# Designing a minibinder for a T9SS type A sorting domain-containing protein

Our target is a T9SS type A sorting domain-containing protein from Chitinophagaceae.

Target sequence: MKKLYITLILILTLTCGSFAQRVYSSNNAIEVMVKIIRFYPNPATSVINFEFEAVDKSYTFQIYNFLGKKMADEPIANNKLSYNLENYYRGLYIFQVRDKGGNIVESGKFQVVK

Starting binder: ESLAEKFRKRFRERVKSPEKRKLINELFKRKAGKKVEELSDEDIKKRYKVPLYDEDFDAIIDQALEQIQ

Folding the sequences together gives this model.
């Protein structure tokens, strides 16, 4: 009984949002997962690319400079977003993915070298 | 050593001039709300929201040095 119930919950969390996926979706340390697959190059010179696991326009993507100034803010309307870095100074930048409620679900950093 | 202590330590190590230290602290106060010397661990975590290591603090400080030129 208990093992069958737990097994069904694990299986169905992939297909049905009515199960307590949040109860069993505490992924371990890596991960991760679901948001940015990769970003490259890092360090970046003239362009940086972000690849997303899924497209969802209710999610937004932001880039901030080292003082917290927003450099980019747009919905995740494609599974790959690319940014020309011509107007970026060299240095450290922070990126964030936010859900529909504005909650940060992923953050990272990249460097621009010139 | 806390994040704030590490940041301040790296700041003092990389910026020797009292005048430049003052200018960078004023830049941070003006643009980010607090001087480097005033940042707490919580301030750093909230602002950057990613793990920061020594090289990241060094990069932030070097960017600030370039910007006050």
């Amino acid at each position: 009984m208990k093992k069958l119930y737990i097994t069904l919950i694990l299986i169905l969390t992939l297909t049905c949002g009515s199960f307590a996926q949040r109860v069993y979706s505490s992924n371990n340390a890596i991960e991760v997962m679901v948001k940015i697959i990769r970003f490259y190059p890092n360090p970046a010179t003239s362009v940086i690319n972000f690849e997303f696991e899924a497209v969802d326009k209710s999610y937004t993507f932001q880039i901030y400079n080292f003082l917290g100034k927003k450099m980019a803010d747009e919905p995740i309307a494609n599974n790959k977003l690319s940014y020309n870095l011509e107007n970026y100074y060299r240095g450290l930048y922070i990126f964030q993915v936010r859900d529909k409620g504005g909650n940060i679900v992923e953050s990272g950093k990249f460097q621009v070298v010139k | 050593e806390s994040l704030a202590e590490k940041f301040r330590k790296r700041f003092r190590e990389r910026v020797k001039s009292p005048e430049k230290r003052k200018l960078i602290n004023e830049l941070f106060k003006r643009k980010a709300g607090k001087k480097v010397e005033e940042l707490s661990d919580e301030d750093i975590k909230k602002r950057y929201k990613v793990p920061l290591y020594d090289e990241d603090f060094d990069a932030i400080i070097d960017q600030a040095l370039e910007q006050i030129q």

Every structure and outcome we discuss is computed, and none rests on a binding measurement.

## D54E

We begin in helix 4 of the binder, where D54 has no lasting contact with the target. The substitution keeps its charge and adds a methylene group.

Predicted affinity decreases, and the variant cannot be placed reliably on the target. The contacts offer no explanation, and the starting sequence remains our working design.

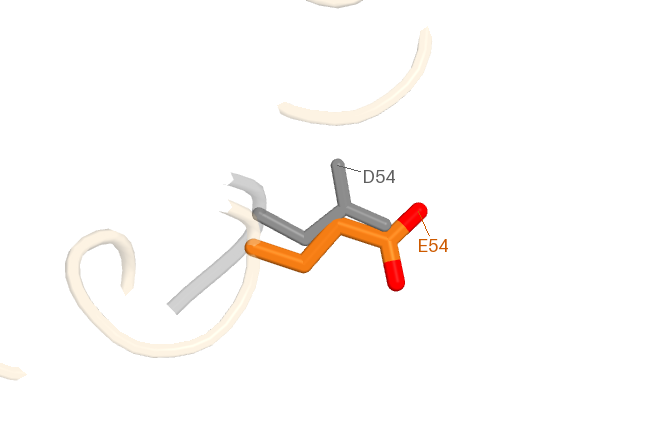
D54E with no target residue near enough to draw; in the close-ups, old side chains are gray, new ones orange and target residues blue. These views use one predicted model apiece and draw its polar contacts as dashes; the text goes by what most predictions agree on, which may be fewer bonds.

## P51V + D56Q + I60A

The backbone of loop residue P51 hydrogen-bonds to target K109. In helix 4, D56 forms a salt bridge with that lysine, while I60 rests against target F66 and L92.

This variant is a much poorer predicted binder, with no dependable binding geometry. Loosening the loop, removing the charge and shrinking a hydrophobic side chain could each hurt, but we cannot separate them.

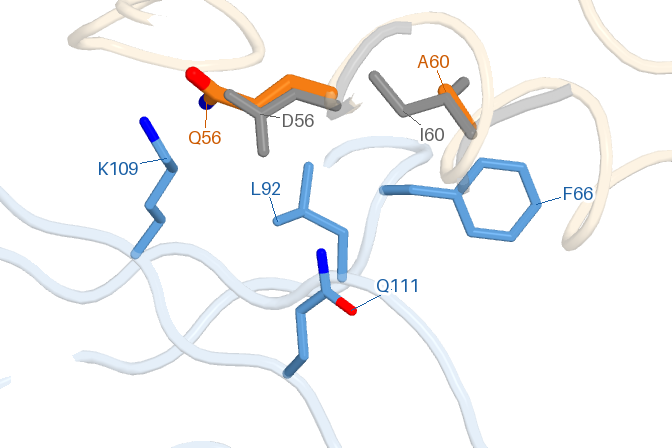
D56Q and I60A, overlaid on the earlier pose, with target F66, L92, K109 and Q111.

## F28S + K31G + V50I + Q67R

In helix 2, F28 touches target F66 and L67, and K31 also meets that leucine. Loop residue V50 lies along target S107, G108 and K109, while Q67 in helix 4 only grazes target F66 and L67.

Predicted affinity decreases sharply, and the pose becomes uncertain. Serine and glycine may leave the hydrophobic pair uncovered and weaken helix 2, although the other substitutions could contribute.

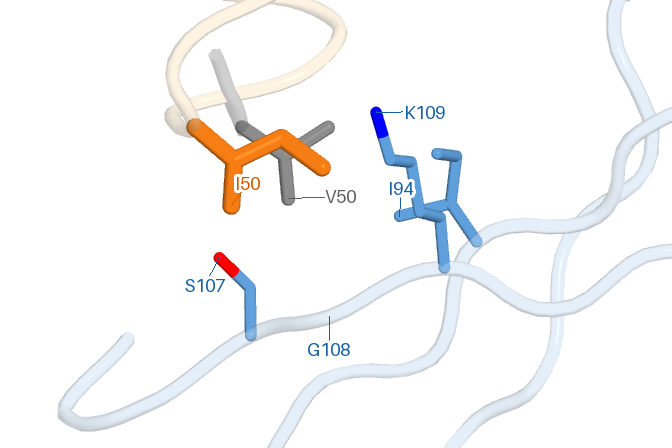
V50I beside target I94, S107, G108 and K109.

## E66Q

Near the end of helix 4, the binder's E66 leans on target R90 and forms a salt bridge with it. Would you trade that charge for an amide?

Predicted affinity increases. Glutamine still lies against R90 and now hydrogen-bonds to its backbone. An exposed salt bridge is often worth little, so the new bond plausibly more than replaces it. E66Q enters the working design.

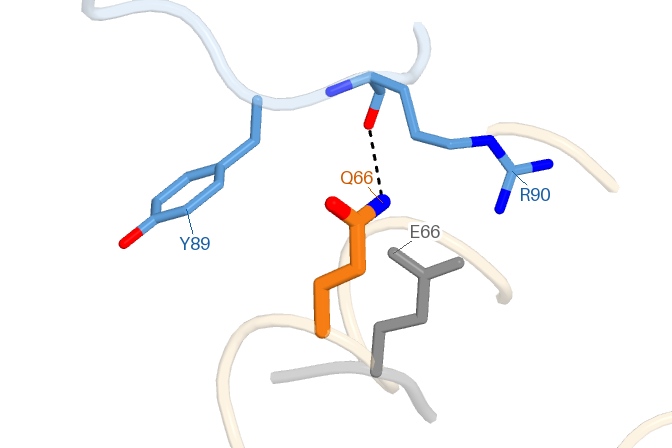
E66Q with target Y89 and R90.

## Q63F

Also in helix 4, Q63 sits against target F66 and G91, hydrogen-bonding to target Y93 and the backbone of L92.

With phenylalanine here, we get a far poorer predicted binder and no trustworthy pose. The ring is bulkier and cannot replace those hydrogen bonds, so this spot probably needs a slim, polar side chain. Glutamine stays.

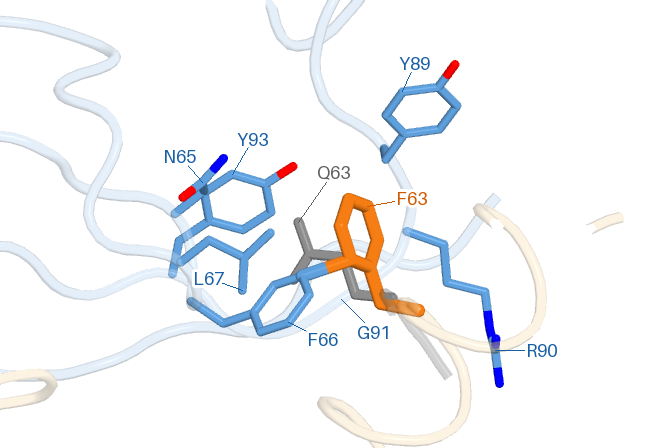
Q63F among target N65, F66, R90, G91 and Y93.

## Y48H + Q66E + Q67E

Loop residue Y48 contacts target F66 and hydrogen-bonds to its backbone. The binder's Q66 has its bond to the backbone of target R90, and its neighbor Q67 brushes target F66 and Y89.

Predicted affinity decreases greatly, leaving the placement in doubt. Returning to E66 undoes an earlier gain, and the smaller histidine may cover the target less well, but each share is unknown.

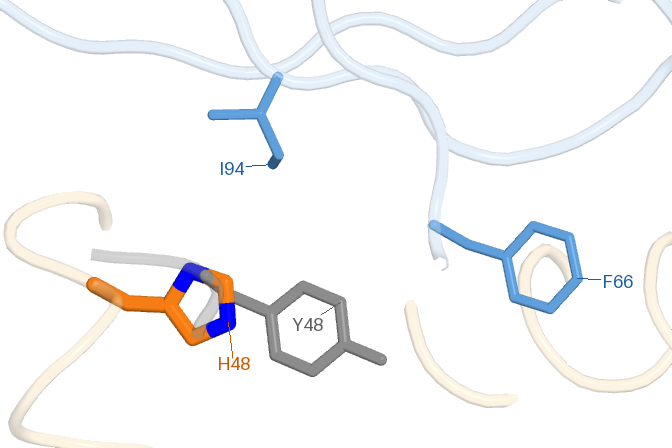
Y48H, superimposed on the earlier pose, near target F66 and I94.

## A32M + Y48F + L52I + D54E

Neither A32 in helix 2 nor D54 has a stable target contact. Y48 is bonded to the backbone of target F66, and loop residue L52 lightly touches target L92 and K109.

The variant is a much better predicted binder. M32 and I52 both reach target F66. F48 shifts to target G68 and I94, with a backbone hydrogen bond to target Q96. The binder's R47 takes over the bond to the F66 backbone, and V50 gains target I94. Meanwhile, binder Q63 and A64 stop resting against F66, and binder Q66 loses its bond to target R90.

Better burial of the target's hydrophobic surface is a likely reason, though no single substitution can claim it. E54, unfavorable alone earlier, still makes no contact. We carry all four forward.

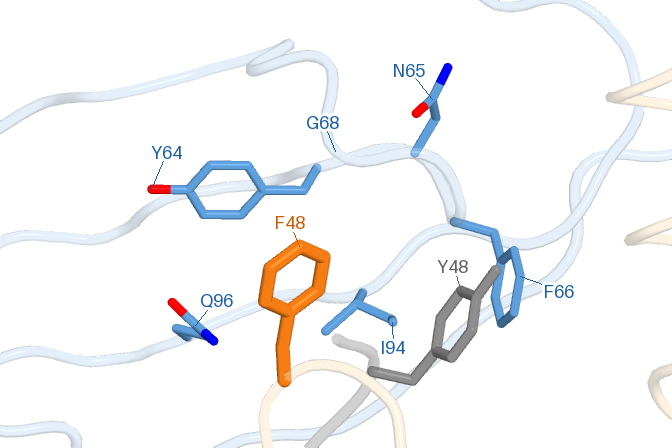
Y48F with target Y64, F66, G68, I94 and Q96.

## K49A + I52L + I60L

Loop residue K49 only skims target I104 and S107. I52 and I60 both press on target F66, and I60 also meets target L92.

Predicted affinity decreases steeply, and no convincing pose emerges. Leucine is as hydrophobic as isoleucine but branches differently, so the fit around F66 may depend on shape. We cannot exclude a cost from K49A.

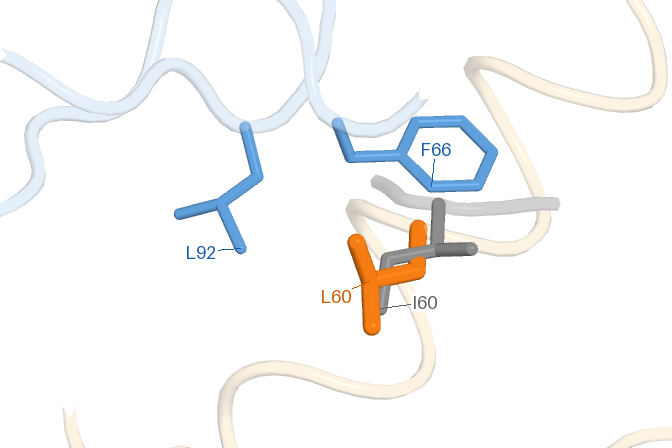
I60L next to target F66 and L92.

## I44L

Here the same swap of isomers occurs in helix 3, where I44 has only a glancing contact with target F66.

Predicted affinity is essentially unchanged. L44 has no persistent target contact, suggesting that the original one contributes little. The working design keeps I44.

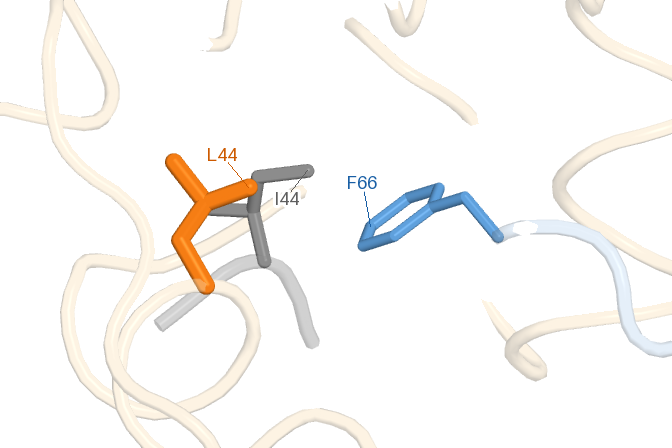
I44L with target F66.

## Y53Q

Back in the binder's loop, Y53 just reaches target K109.

The variant is about as good a predicted binder as the working design. Glutamine gains a hydrogen bond to the lysine, but such a bond may do little more than replace one to water. Tyrosine stays in place.

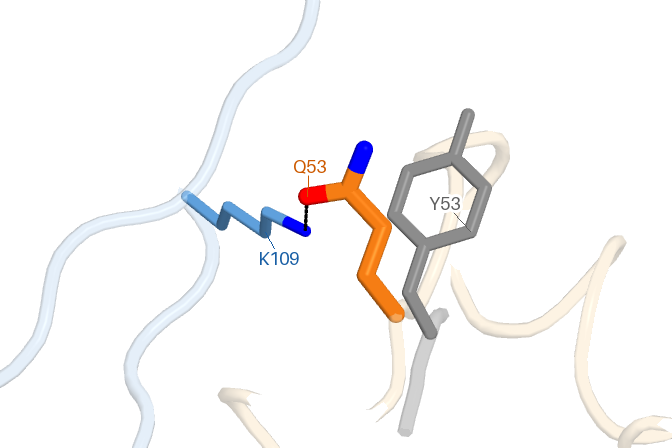
Y53Q beside target K109.

## F48I + A59L + Q66S

F48 contacts target G68 and I94 and has its backbone bond to target Q96. In helix 4, A59 nestles against target G91, L92 and Q111, and binder Q66 now rests on target Y89.

We see a large decrease in predicted affinity. I48 keeps only I94, L59 exchanges L92 for target R90, and S66 still touches Y89. Binder Q67 gains a hydrogen bond to target N65, but D56 no longer lies against target K109. Perhaps the lost ring leaves a gap while the larger leucine nudges helix 4 aside.

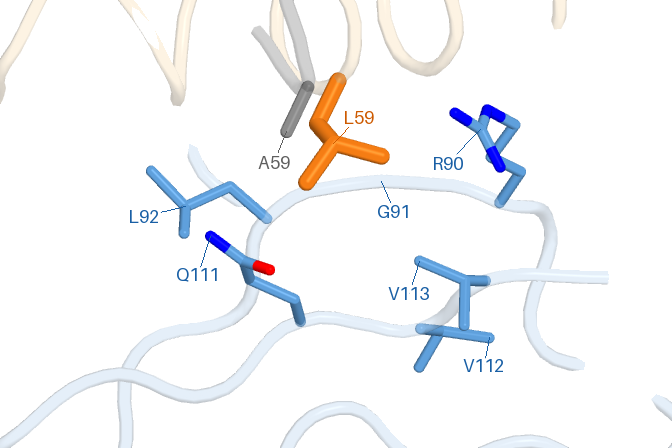
A59L among target R90, G91, L92 and Q111.

## K31F + R47Y + V50E + I52L

K31 touches target L67. R47 bonds to the backbone of target F66 and contacts both that residue and target I94. V50 covers target I94 and S107 through K109, and I52 meets F66.

The result is a far poorer predicted binder whose position is unresolved. Glutamate would put a charge against hydrophobic I94, and tyrosine may not reproduce arginine's bond. Both are plausible causes, and neither is isolated.

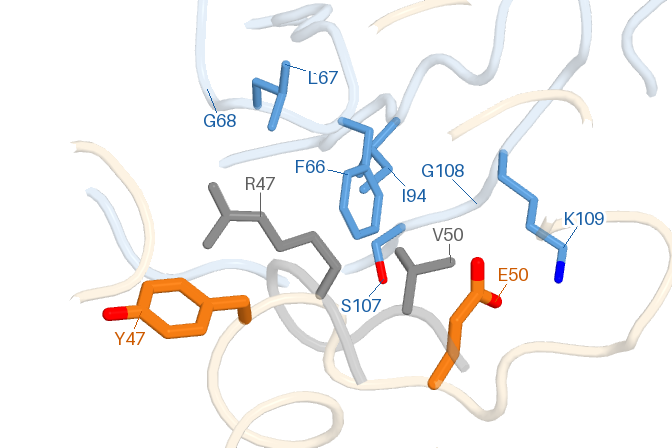
V50E and R47Y, laid over the earlier pose, with target F66, I94, S107, G108 and K109.

## K31E + I44K + F48N + Q63S

K31 lies on target L67, I44 grazes target F66, and F48 covers target G68 and I94. Q63 now hydrogen-bonds to target Y93 and the backbones of target F66 and L92.

Predicted affinity decreases drastically, with no credible arrangement of the complex. Three substitutions bring charged or polar groups near hydrophobic surface, and serine is probably too short to reach glutamine's partners.

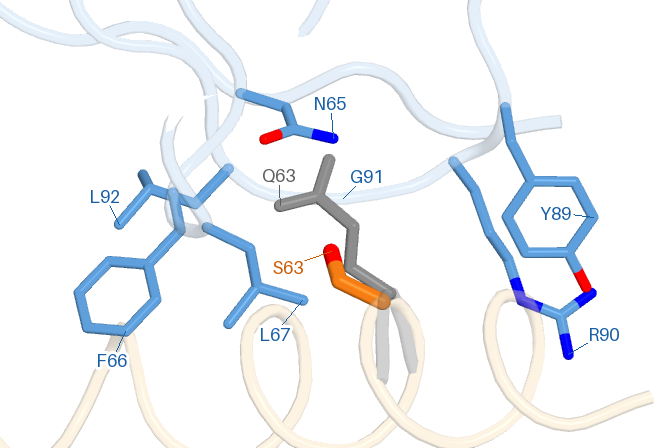
Q63S, overlaid on the earlier pose, near target N65, F66, G91 and L92.

## L27G + K49N + D56M + A64W

L27 in helix 2 contacts target L67, which A64 in helix 4 only brushes. K49 skims target I104 and S107, while D56 touches target L92 and pairs with the charge of target K109.

This is a much poorer predicted binder, again without a reliable pose. Glycine removes hydrophobic cover, methionine cannot form the salt bridge, and tryptophan may crowd the helix. Any of these might be responsible.

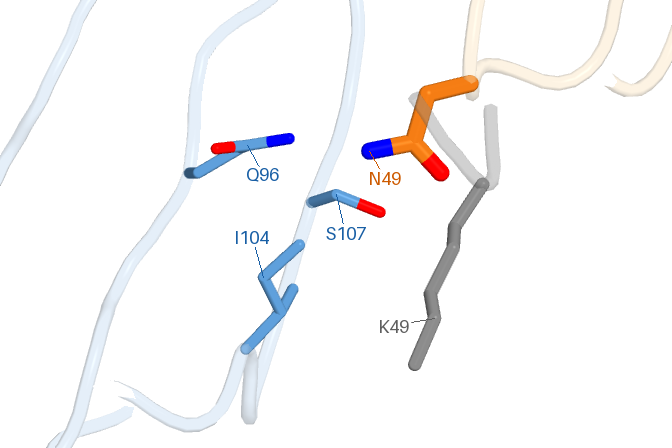
K49N, superimposed on the earlier pose, with target Q96, I104 and S107.

## R47F + F48I + Q63D + Q66A

R47 and Q63 both bond to the backbone of target F66, and Q63 also to that of target L92. F48 sits on target G68 and I94, and binder Q66 on target Y89.

Predicted affinity decreases by a wide margin, and the binding geometry is unclear. Neither phenylalanine nor charged aspartate has a side chain that donates hydrogen bonds, so target backbone groups may go unsatisfied. The smaller residues at 48 and 66 could add to the loss.

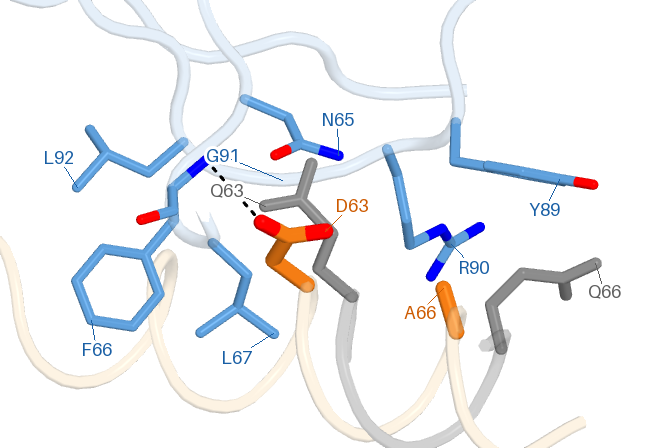
Q63D and Q66A with target N65, F66, Y89, R90 and L92.

## F28Y

Now consider adding just a hydroxyl group to F28, which contacts target F66 and L67 from helix 2.

The variant is a far poorer predicted binder. Y28 keeps both contacts, but M32 slides from F66 to L67 and binder D62 loses target R90, while binder Q67 gains a bond to target N65. The hydroxyl may disturb the hydrophobic cluster, although these shifts hardly explain so large a loss.

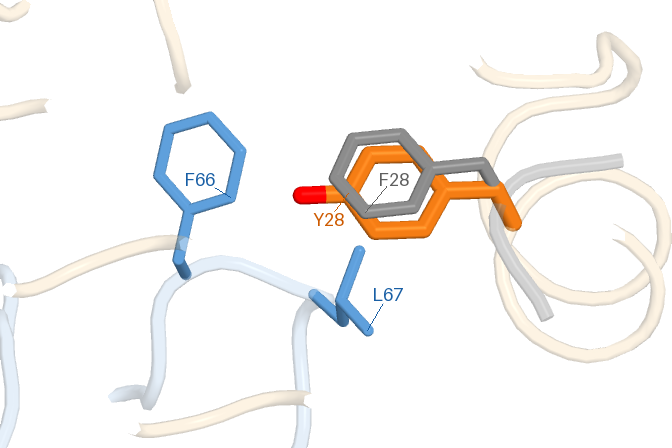
F28Y against target F66 and L67.

## M32F + V36I + A59L + Q63Y

M32 touches target F66, and loop residue V36 has no regular target contact. A59 fits against target G91, L92 and Q111, while Q63 bonds to target Y93 and the nearby backbone.

Predicted affinity decreases substantially, and the complex has no well-defined pose. Every substitution adds bulk. Since phenylalanine alone is costly at binder position 63, tyrosine there is a reasonable suspect.

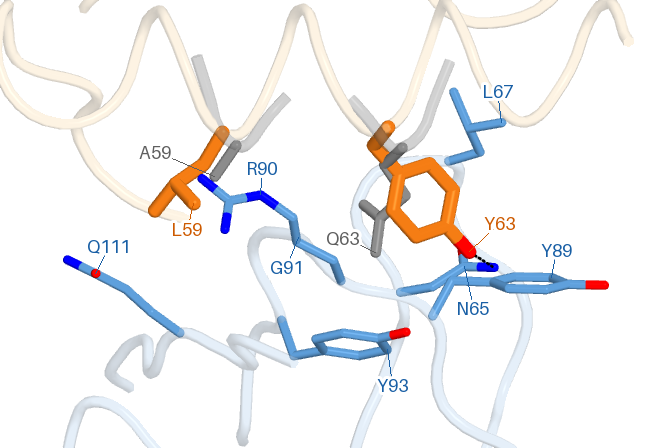
Q63Y and A59L among target N65, Y89, R90, G91, Y93 and Q111.

## K45N + Y53Q + Q67R

K45 in helix 3 makes no sustained target contact. Y53 just reaches target K109, and binder Q67 lightly touches target N65 and L67.

This variant is a better predicted binder. N45 stays clear of the target, Q53 hydrogen-bonds to K109, and R67 settles against target L67. F48 moves from target G68 to F66, while K31 leaves L67.

Because Y53Q alone makes little difference, the gain probably involves the other substitutions or their combination. Arginine's long aliphatic stem may cover the leucine, although Q67R also appears in an earlier, much poorer predicted binder. All three join the working design.

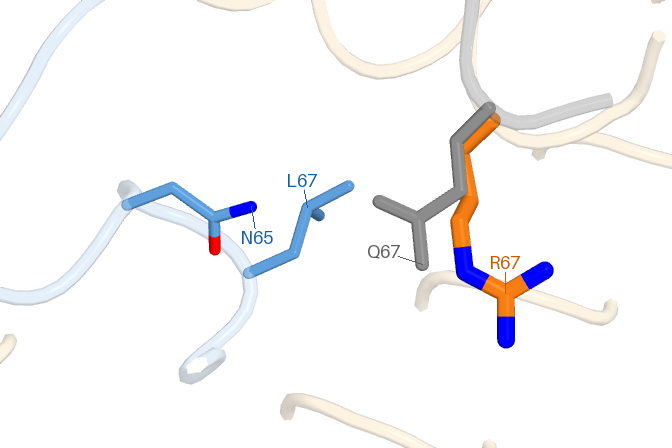
Q67R with target N65 and L67.

## What this target wants from a binder

That last variant is the best overall, and a far better predicted binder than the start, with a confidently modelled interface. It carries A32M + K45N + Y48F + L52I + Y53Q + D54E + E66Q + Q67R.

Final binder: ESLAEKFRKRFRERVKSPEKRKLINELFKRKMGKKVEELSDEDINKRFKVPIQEEDFDAIIDQALQRIQ

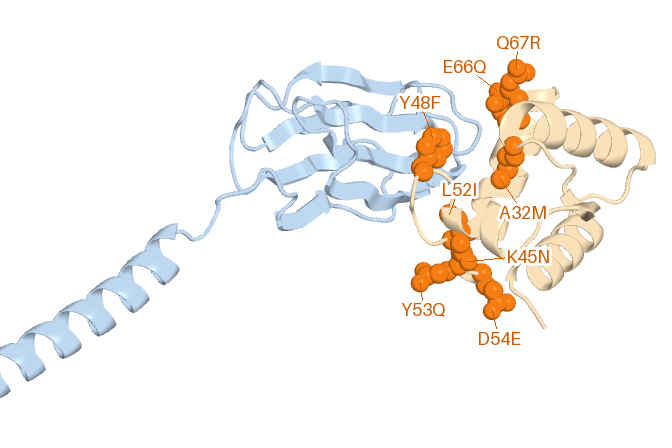
The final complex, with the target pale blue, the binder pale orange and side chains that differ from the start as orange spheres.

The predictions favor close hydrophobic cover of the target's F66 and L67 loop and the neighboring strands. Binder M32, F48, I52 and I60 surround F66, L27 and R67 meet L67, and F48 and V50 cover target I94. Small A59 fits against target G91 and L92. Binder position 28 prefers phenylalanine to tyrosine, even though it is not among the final contacts.

They also favor polar groups that reach specific partners. Binder R47 and Q63 hydrogen-bond to the target backbone, while D56 and the backbone of P51 hold target K109. Neutral glutamine is preferred to glutamate at binder position 66.

The clearest things to avoid are phenylalanine at binder position 63 and a hydroxyl on F28. Shrinking F48, enlarging A59, removing the charge of D56 and swapping I52 or I60 for leucine also look unfavorable, but that evidence comes only from combined substitutions. An extra hydrogen bond at the edge, as Y53Q shows, need not increase predicted affinity by itself.